Student: What surface does this antibody Fv cover on its target, a sterol-binding protein from Alphaproteobacteria? Here are the sequences.

Target: MSDVEDRLRDVLPRLNRLGAVVRFDLGGDGCWVVDARSPHPTLTEGESDDEVDAACTIRLSADNLIKLMDGKMDPMLGYTLGKLKVTGSMGVAMKLVGAIG

Starting binder: VH: QVQLLESGGKLVKPGGSLRLSCAASGFTFGESLMIWIRQAPGKGLEWISYISSISGVKIYADSLMGRFTISRDNAKNSLYLQMNSLRTEDTAVYYCARHDFNIDFETRHIEIRSHWGQGTLVTVSS VL: DIVMTQSPLSLPVTPGEPASISCRSSQSPVDEDDIILLEWYLQKPGQSPQLLIYLISNRYSGVPDRFSGSGSGTDFTLKISRVEAEDAGVYYCMQLDDPSLTFGGGTKVEIK

Modelled complex:
Amino acid sequence: MSDVEDRLRDVLPRLNRLGAVVRFDLGGDGCWVVDARSPHPTLTEGESDDEVDAACTIRLSADNLIKLMDGKMDPMLGYTLGKLKVTGSMGVAMKLVGAIG
Amino acid sequence: QVQLLESGGKLVKPGGSLRLSCAASGFTFGESLMIWIRQAPGKGLEWISYISSISGVKIYADSLMGRFTISRDNAKNSLYLQMNSLRTEDTAVYYCARHDFNIDFETRHIEIRSHWGQGTLVTVSS
Amino acid sequence: DIVMTQSPLSLPVTPGEPASISCRSSQSPVDEDDIILLEWYLQKPGQSPQLLIYLISNRYSGVPDRFSGSGSGTDFTLKISRVEAEDAGVYYCMQLDDPSLTFGGGTKVEIK
Repeated sequence: MSDVEDRLRDVLPRLNRLGAVVRFDLGGDGCWVVDARSPHPTLTEGESDDEVDAACTIRLSADNLIKLMDGKMDPMLGYTLGKLKVTGSMGVAMKLVGAIG
Repeated sequence: QVQLLESGGKLVKPGGSLRLSCAASGFTFGESLMIWIRQAPGKGLEWISYISSISGVKIYADSLMGRFTISRDNAKNSLYLQMNSLRTEDTAVYYCARHDFNIDFETRHIEIRSHWGQGTLVTVSS
Repeated sequence: DIVMTQSPLSLPVTPGEPASISCRSSQSPVDEDDIILLEWYLQKPGQSPQLLIYLISNRYSGVPDRFSGSGSGTDFTLKISRVEAEDAGVYYCMQLDDPSLTFGGGTKVEIK
């Protein structure tokens, strides 16, 4: 949990071709916005009910996000099990989770 | 028609190594989650490992940690299991299996596609 | 770490009678969605296993209506409403919960 922001910043360069804004909703561990509309993605902290013009929102626990970034969770299996939920563009969501794992 | 064909099973002495292969056809192999399962003679099914299609995630049963390595070659539609430091308790029929999720993202409807090969026998004995 | 315990270990059944097989998980799944990827497989004599039921209660393609699955939490049941001779074999439950995939010990159904 405490290192989620640092880990997200570490993988940001991998999102240089994402071309979209993606919101992570970690519940009680906060909400993060990745703006990857340009080749220099940025990460900002947000609120869980922000009306960010994001292509998708990915809702998951901080622990599961770390598992994804560590390559310890298959994104499709995680989605099937409900360990991550997607609203908005599934294509953008799967492109992002494939890039950070 | 879907086919999975395991090969490479043979008699090996304890401490030896063996590589199993699984040749796949009749489906899009590169998009499939692939699994190795074994069954010791007269015993039940035991999962060994799986490898994902999207990120290449490899997960292993805790009891086999460090001795077995799963891999795939999507260009050859082939799945592999490298087995090292073999023990007599590794004697089993080894199955290759496909377990695909067909998800309708709008309705969240999930269907499974499941196929198993016929298995290949590995015998570890001195 | 999950242990799947099946009962009974052996189940002799007269053709036309119902059969019921239980599967219990050693841990309650702790997930945010309550989605349990619980499956039932049949291994007929001399054959590879085949999927019967997925997601607790969904029949796999081509599986007859006499097979039904149910359960929640840690307790799951496979029922065969009227057993036929072709139903003989060993039935396995399986739970897929990242990162583990665990089979039950099996229930041998014999036709008397």

Tutor: It covers a short helical stretch rich in methionine and leucine, bordered by loops carrying aspartate and lysines. Binder residues take H: or L: for the heavy or light chain, numbered sequentially along each, and target residues have no prefix. Every structure and every effect on binding here is computed, not measured. Each trial modifies the baseline, the best design so far.

Student: Is H:F101→S predicted to weaken or strengthen binding?

Tutor: Neither; it holds steady. The phenylalanine in CDR-H3 rests against L77 and T80. Serine gives up L77 but hydrogen-bonds to T80, which may compensate. The baseline is unchanged.

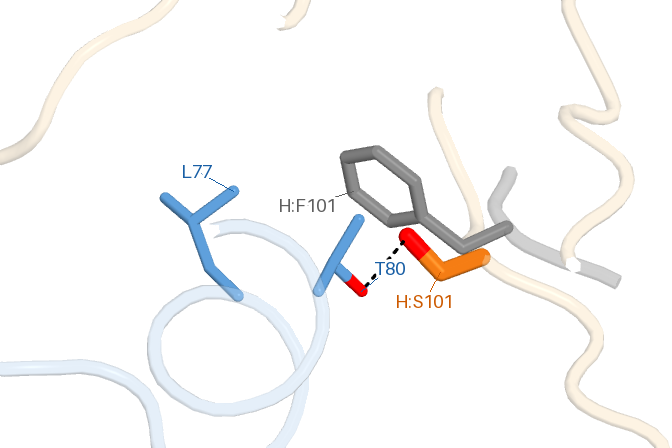
H:F101→S near target L77 and T80, with the old side chain gray, the new one orange and target residues blue. Each close-up shows one of several predicted models, with close polar atoms joined by dashes; a bond that most other predictions lack is treated as absent in the text.

Student: Following L:L37→W + L:D97→Y, how does the binder compare with the baseline?

Tutor: It is predicted to bind worse, so both are dropped. Originally L:L37 in CDR-L1 meets L81, and L:D97 in CDR-L3 forms a salt bridge with K83. The variant cannot be placed reliably, so crowding and lost charge are only possible explanations.

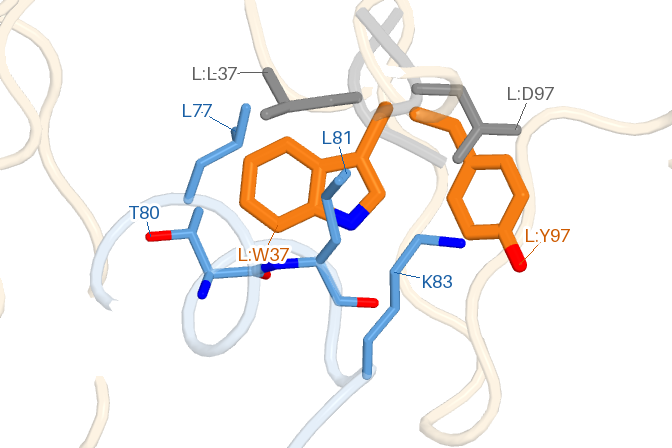
L:L37→W + L:D97→Y laid onto the earlier pose, near L77, T80, L81 and K83.

Student: What does L:L96→I do to the modelled strength of the complex?

Tutor: Nothing notable, and leucine stays. Both isomers touch L77 from CDR-L3, so this hydrophobic contact seems to tolerate either branching pattern.

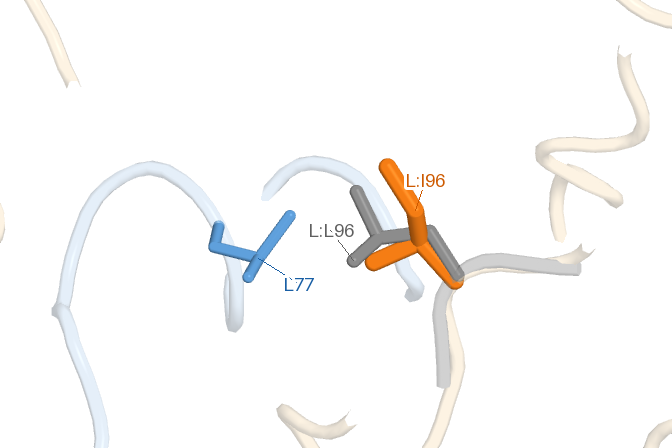
L:L96→I beside target L77.

Student: Does L:P99→D improve predicted binding?

Tutor: Yes, greatly, and it enters the baseline. The CDR-L3 proline has no persistent contact, whereas aspartate forms a salt bridge with K67 on a target helix. Elsewhere, H:S55 gains a hydrogen bond to D74, H:I103 reaches T80 and L:D98 meets K83. The new charge pair probably drives the gain, though removing proline may also let the loop settle.

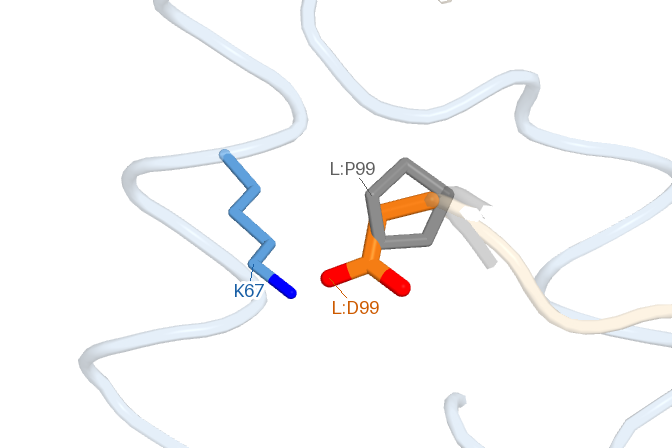
L:P99→D beside target K67.

Student: Should we expect H:S52→T + L:D34→E to weaken or strengthen binding?

Tutor: To strengthen it, and both are carried forward. In CDR-H2, threonine stays against D74, here without serine's hydrogen bond. In CDR-L1, aspartate only grazes L81, while the longer glutamate lies against K83. L:D31 gains a salt bridge with K85 and L:D98 reaches L81, although L:D97 loses its bridge to K83 and L:L96 leaves L77. The acids may fit the lysines better overall, but neither substitution can be credited alone.

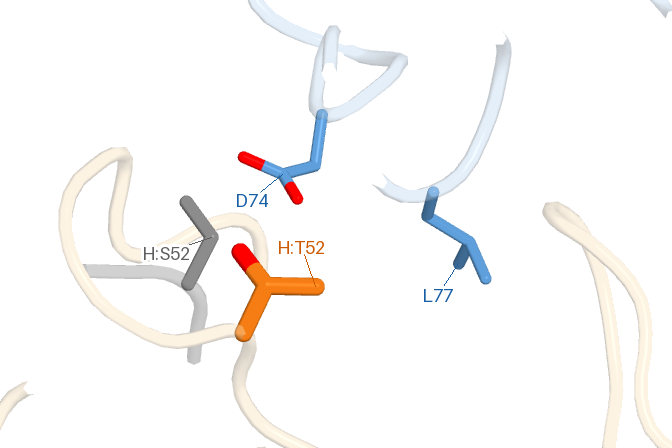
H:S52→T with target D74 and L77.

Student: Where does H:S55→R + L:D97→L leave the binder relative to the baseline?

Tutor: Behind it in predicted binding, so neither is kept. The CDR-H2 serine sits lightly by D74 and P75. Arginine reaches G71 and bonds to the backbone of the target's G101, but approaches the like charge of R14. Leucine loses the faint contacts of L:D97 with L77 and L81. The pose shifts, taking H:Y50 off L77 and H:V57 off D74, which may outweigh the new contacts.

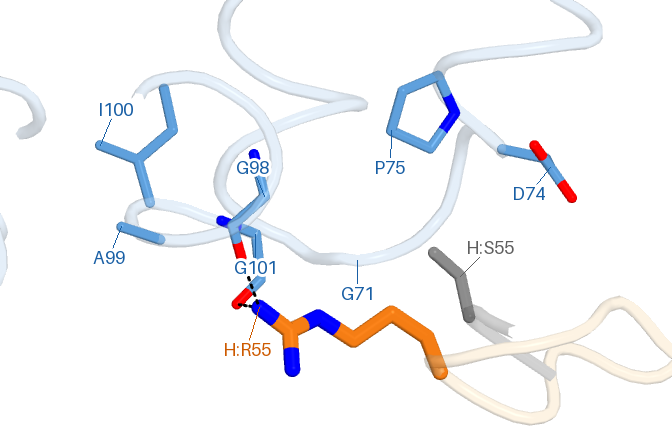
H:S55→R with target G71, D74, P75 and G98 through G101.

Student: What is the computed effect of H:I59→L + H:F101→L on the complex?

Tutor: Little either way, and the baseline stands. H:I59 in CDR-H2 merely brushes K72, and leucine loses even that. H:L101 only skims L77, where phenylalanine covers both L77 and T80, and H:Y50 also leaves L77. Again the ring seems dispensable.

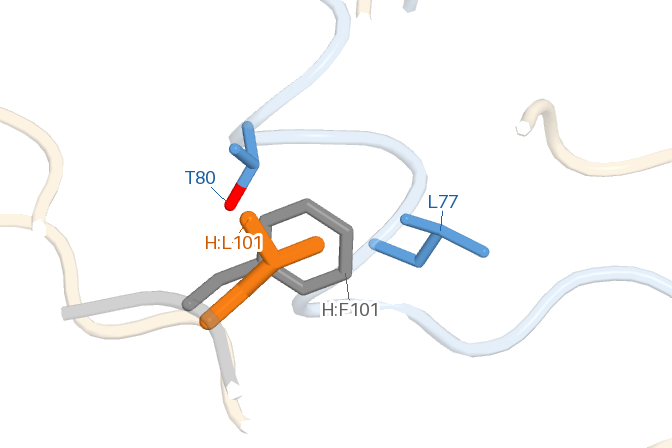
H:F101→L near target L77 and T80.

Student: Is H:L33→I + L:L96→W expected to improve binding?

Tutor: No, to make it worse, and both are discarded. The CDR-H1 substitution removes a marginal contact with L77, while tryptophan grazes L81 just as leucine does. L:D97 regains its bridge to K83, and L:D98 loses L81. These small changes don't clearly explain the decline.

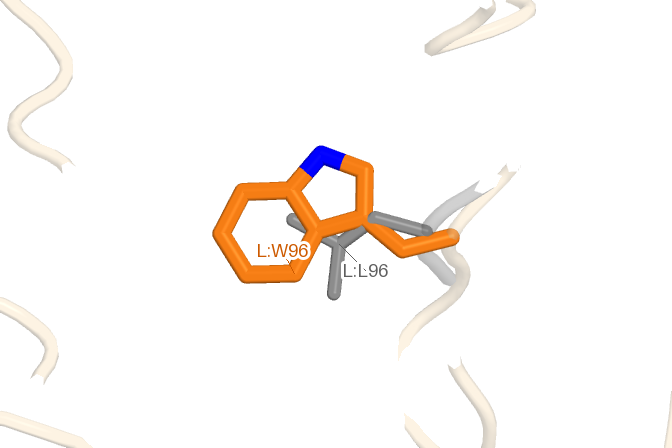
L:L96→W, with no target residue close enough to be drawn.

Student: Does H:T52→S + L:I35→V weaken or strengthen the modelled binding?

Tutor: Neither, so the baseline holds. Serine restores the hydrogen bond to D74, while L:D98 slips off L81. In CDR-L1, valine keeps both isoleucine's side-chain contact with L81 and its backbone-to-backbone hydrogen bond there, so the smaller hydrophobe appears sufficient.

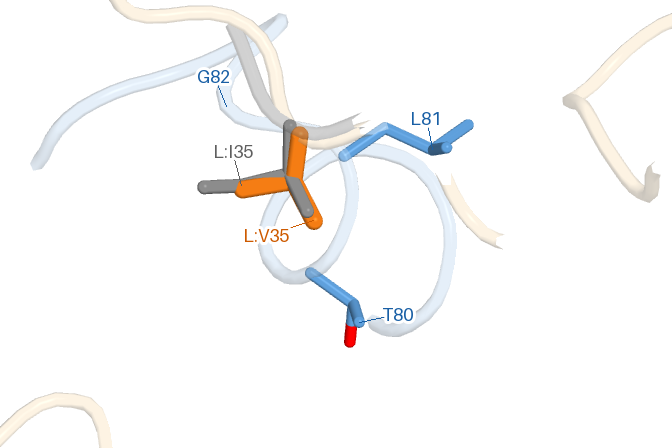
L:I35→V beside target T80, L81 and G82.

Student: After H:D100→Y + H:R108→H, how does the binder compare?

Tutor: It is predicted to bind better, and this becomes the baseline. Both sit in CDR-H3, where position 100 makes no lasting target contact with either residue. Arginine at 108 simply leans on Y79. Histidine fits against Y79 and T80, hydrogen-bonding to both backbones and to the Y79 side chain. That compact polar ring is the likelier contributor, but tyrosine could help indirectly by shaping the loop.

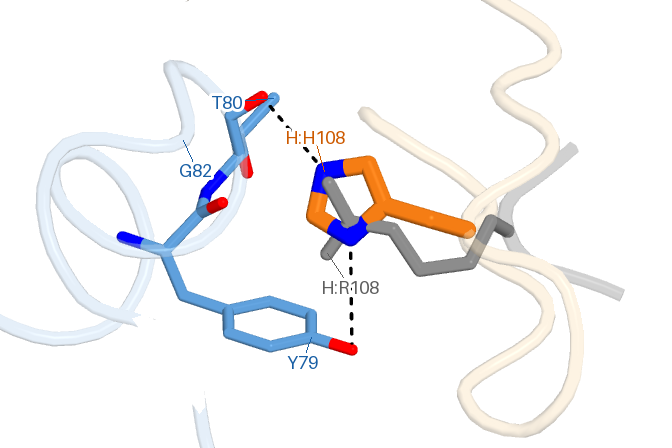
H:R108→H with target Y79, T80 and G82.

Student: What does L:D33→W + L:E34→M do to the predicted strength of the complex?

Tutor: It weakens it, so the acids stay. Tryptophan and methionine preserve the CDR-L1 contacts with K85 and K83, respectively, but the salt bridge from L:D33 to R59 disappears. New contacts from H:I54 to D74 and P75 don't rescue it. This basic edge seems to prefer negative charge to hydrophobic bulk.

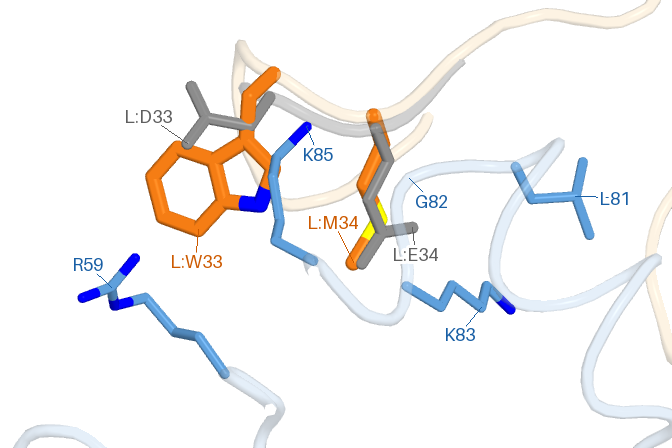
L:D33→W + L:E34→M with target R59, L81, G82, K83 and K85.

Student: Does L:E34→K + L:D99→V improve binding in the predictions?

Tutor: No, it makes it worse, and neither is retained. Lysine abandons glutamate's contact with K83, plausibly through repulsion, and only brushes L81. Valine cannot replace the salt bridge to K67. H:H108 also loses its bond to the T80 backbone. This fits the earlier benefit of L:D99, though the blame may be shared.

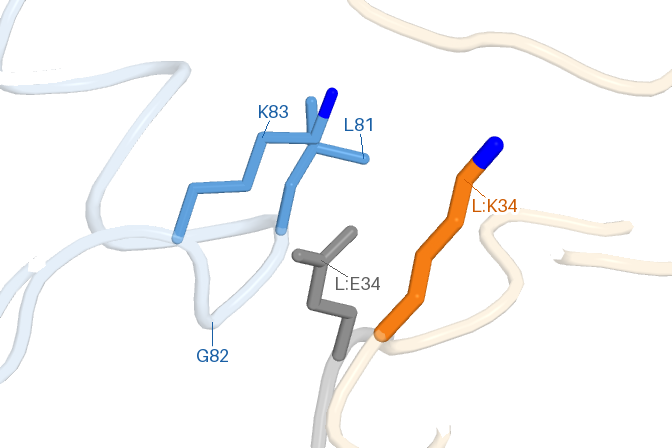
L:E34→K near target L81, G82 and K83.

Student: Would H:F101→Q + L:L96→W be expected to weaken or strengthen binding?

Tutor: To weaken it, leaving the baseline as it is. Glutamine loses phenylalanine's hold on L77 and T80, while tryptophan touches L77 in place of leucine's faint contact with L81. Position 101 tolerates serine and leucine, and both trials with L:W96 fare worse, so its bulk is a suspect. It never appears alone, however.

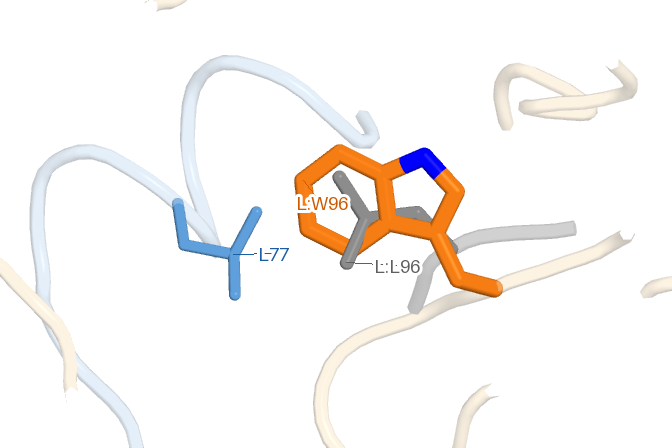
L:L96→W beside target L77.

Student: Following H:S55→G + L:I35→R, how does the binder measure up to the baseline?

Tutor: Its predicted binding is worse, and both are set aside. Glycine loses serine's contact and backbone hydrogen bond with D74, and H:T52 and H:V57 lose their interactions with D74 too. Arginine keeps isoleucine's links to L81 and adds bonds to the Y79 and T80 backbones. The looser grip on D74 may cost more than those bonds provide, or another positive charge may be unwelcome near K83.

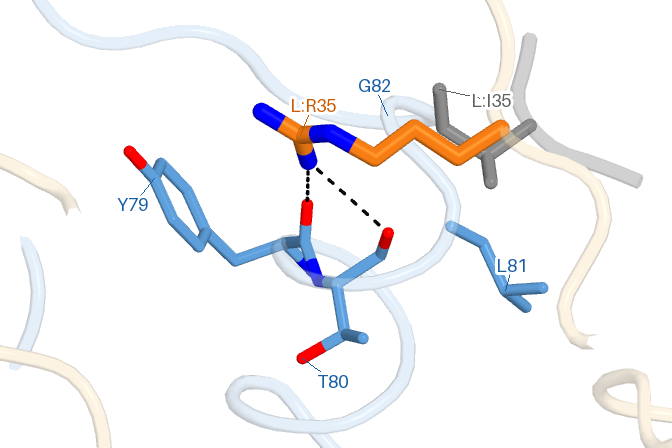
L:I35→R with target Y79, T80, L81 and G82.

Student: What does L:D31→Q do to the computed strength of the complex?

Tutor: Nothing notable, so aspartate remains. In the current baseline this CDR-L1 acid only grazes K85, and glutamine makes similarly glancing contacts with S61, G82, K83 and K85. Charge seems to matter little at this peripheral position.

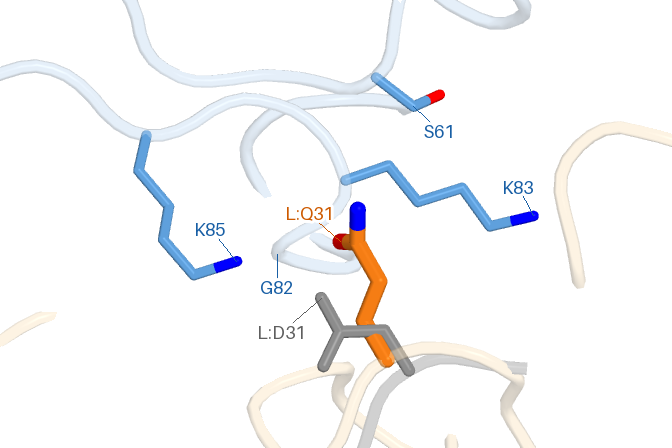
L:D31→Q near target S61, G82, K83 and K85.

Student: Which design is best overall?

Tutor: The one carrying L:P99→D, H:S52→T + L:D34→E and H:D100→Y + H:R108→H. It is predicted to bind far better than the start, with a confidently modelled interface.

Final binder: VH: QVQLLESGGKLVKPGGSLRLSCAASGFTFGESLMIWIRQAPGKGLEWISYITSISGVKIYADSLMGRFTISRDNAKNSLYLQMNSLRTEDTAVYYCARHYFNIDFETHHIEIRSHWGQGTLVTVSS VL: DIVMTQSPLSLPVTPGEPASISCRSSQSPVDEDEIILLEWYLQKPGQSPQLLIYLISNRYSGVPDRFSGSGSGTDFTLKISRVEAEDAGVYYCMQLDDDSLTFGGGTKVEIK

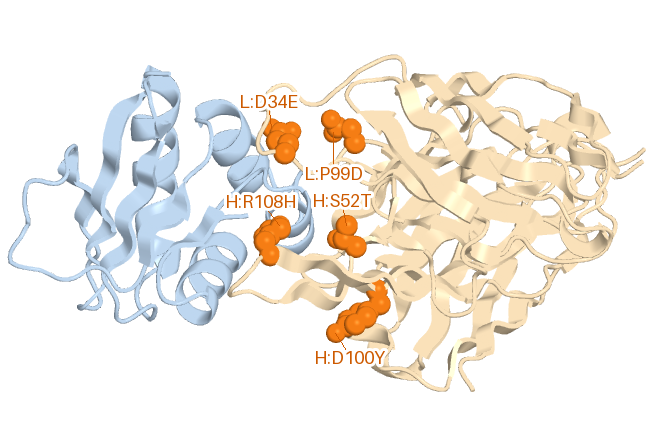
The whole final complex, with the target pale blue, the binder pale orange and side chains that differ from the start as orange spheres.

Student: So what does this target want from a binder?

Tutor: The predictions favor acids facing its basic rim. L:D99 pairs with K67 and has the clearest support, since it is tested alone. L:D98 bridges K67 and K83, L:D33 pairs with R59, and L:E34 lies against K83.

The helical centre suits hydrophobic cover: H:Y50 and H:F101 on L77, H:I103 on Y79 and T80, H:F105 on M76, Y79 and M90, and L:I35 and L:L37 on L81. There is some latitude at H:101, L:35 and L:96.

Compact polar residues are favored alongside it: histidine at H:108 for Y79 and T80, and serine or threonine at H:52 with serine at H:55 around D74. In the final model, both H:T52 and the H:S55 backbone hydrogen-bond to D74.

The predictions disfavor removing or reversing the charges at L:33, L:34 and L:99, and putting tryptophan at L:37 or L:96, arginine or glycine at H:55, or arginine at L:35. All these warnings come from paired substitutions, so each is tentative for any one position.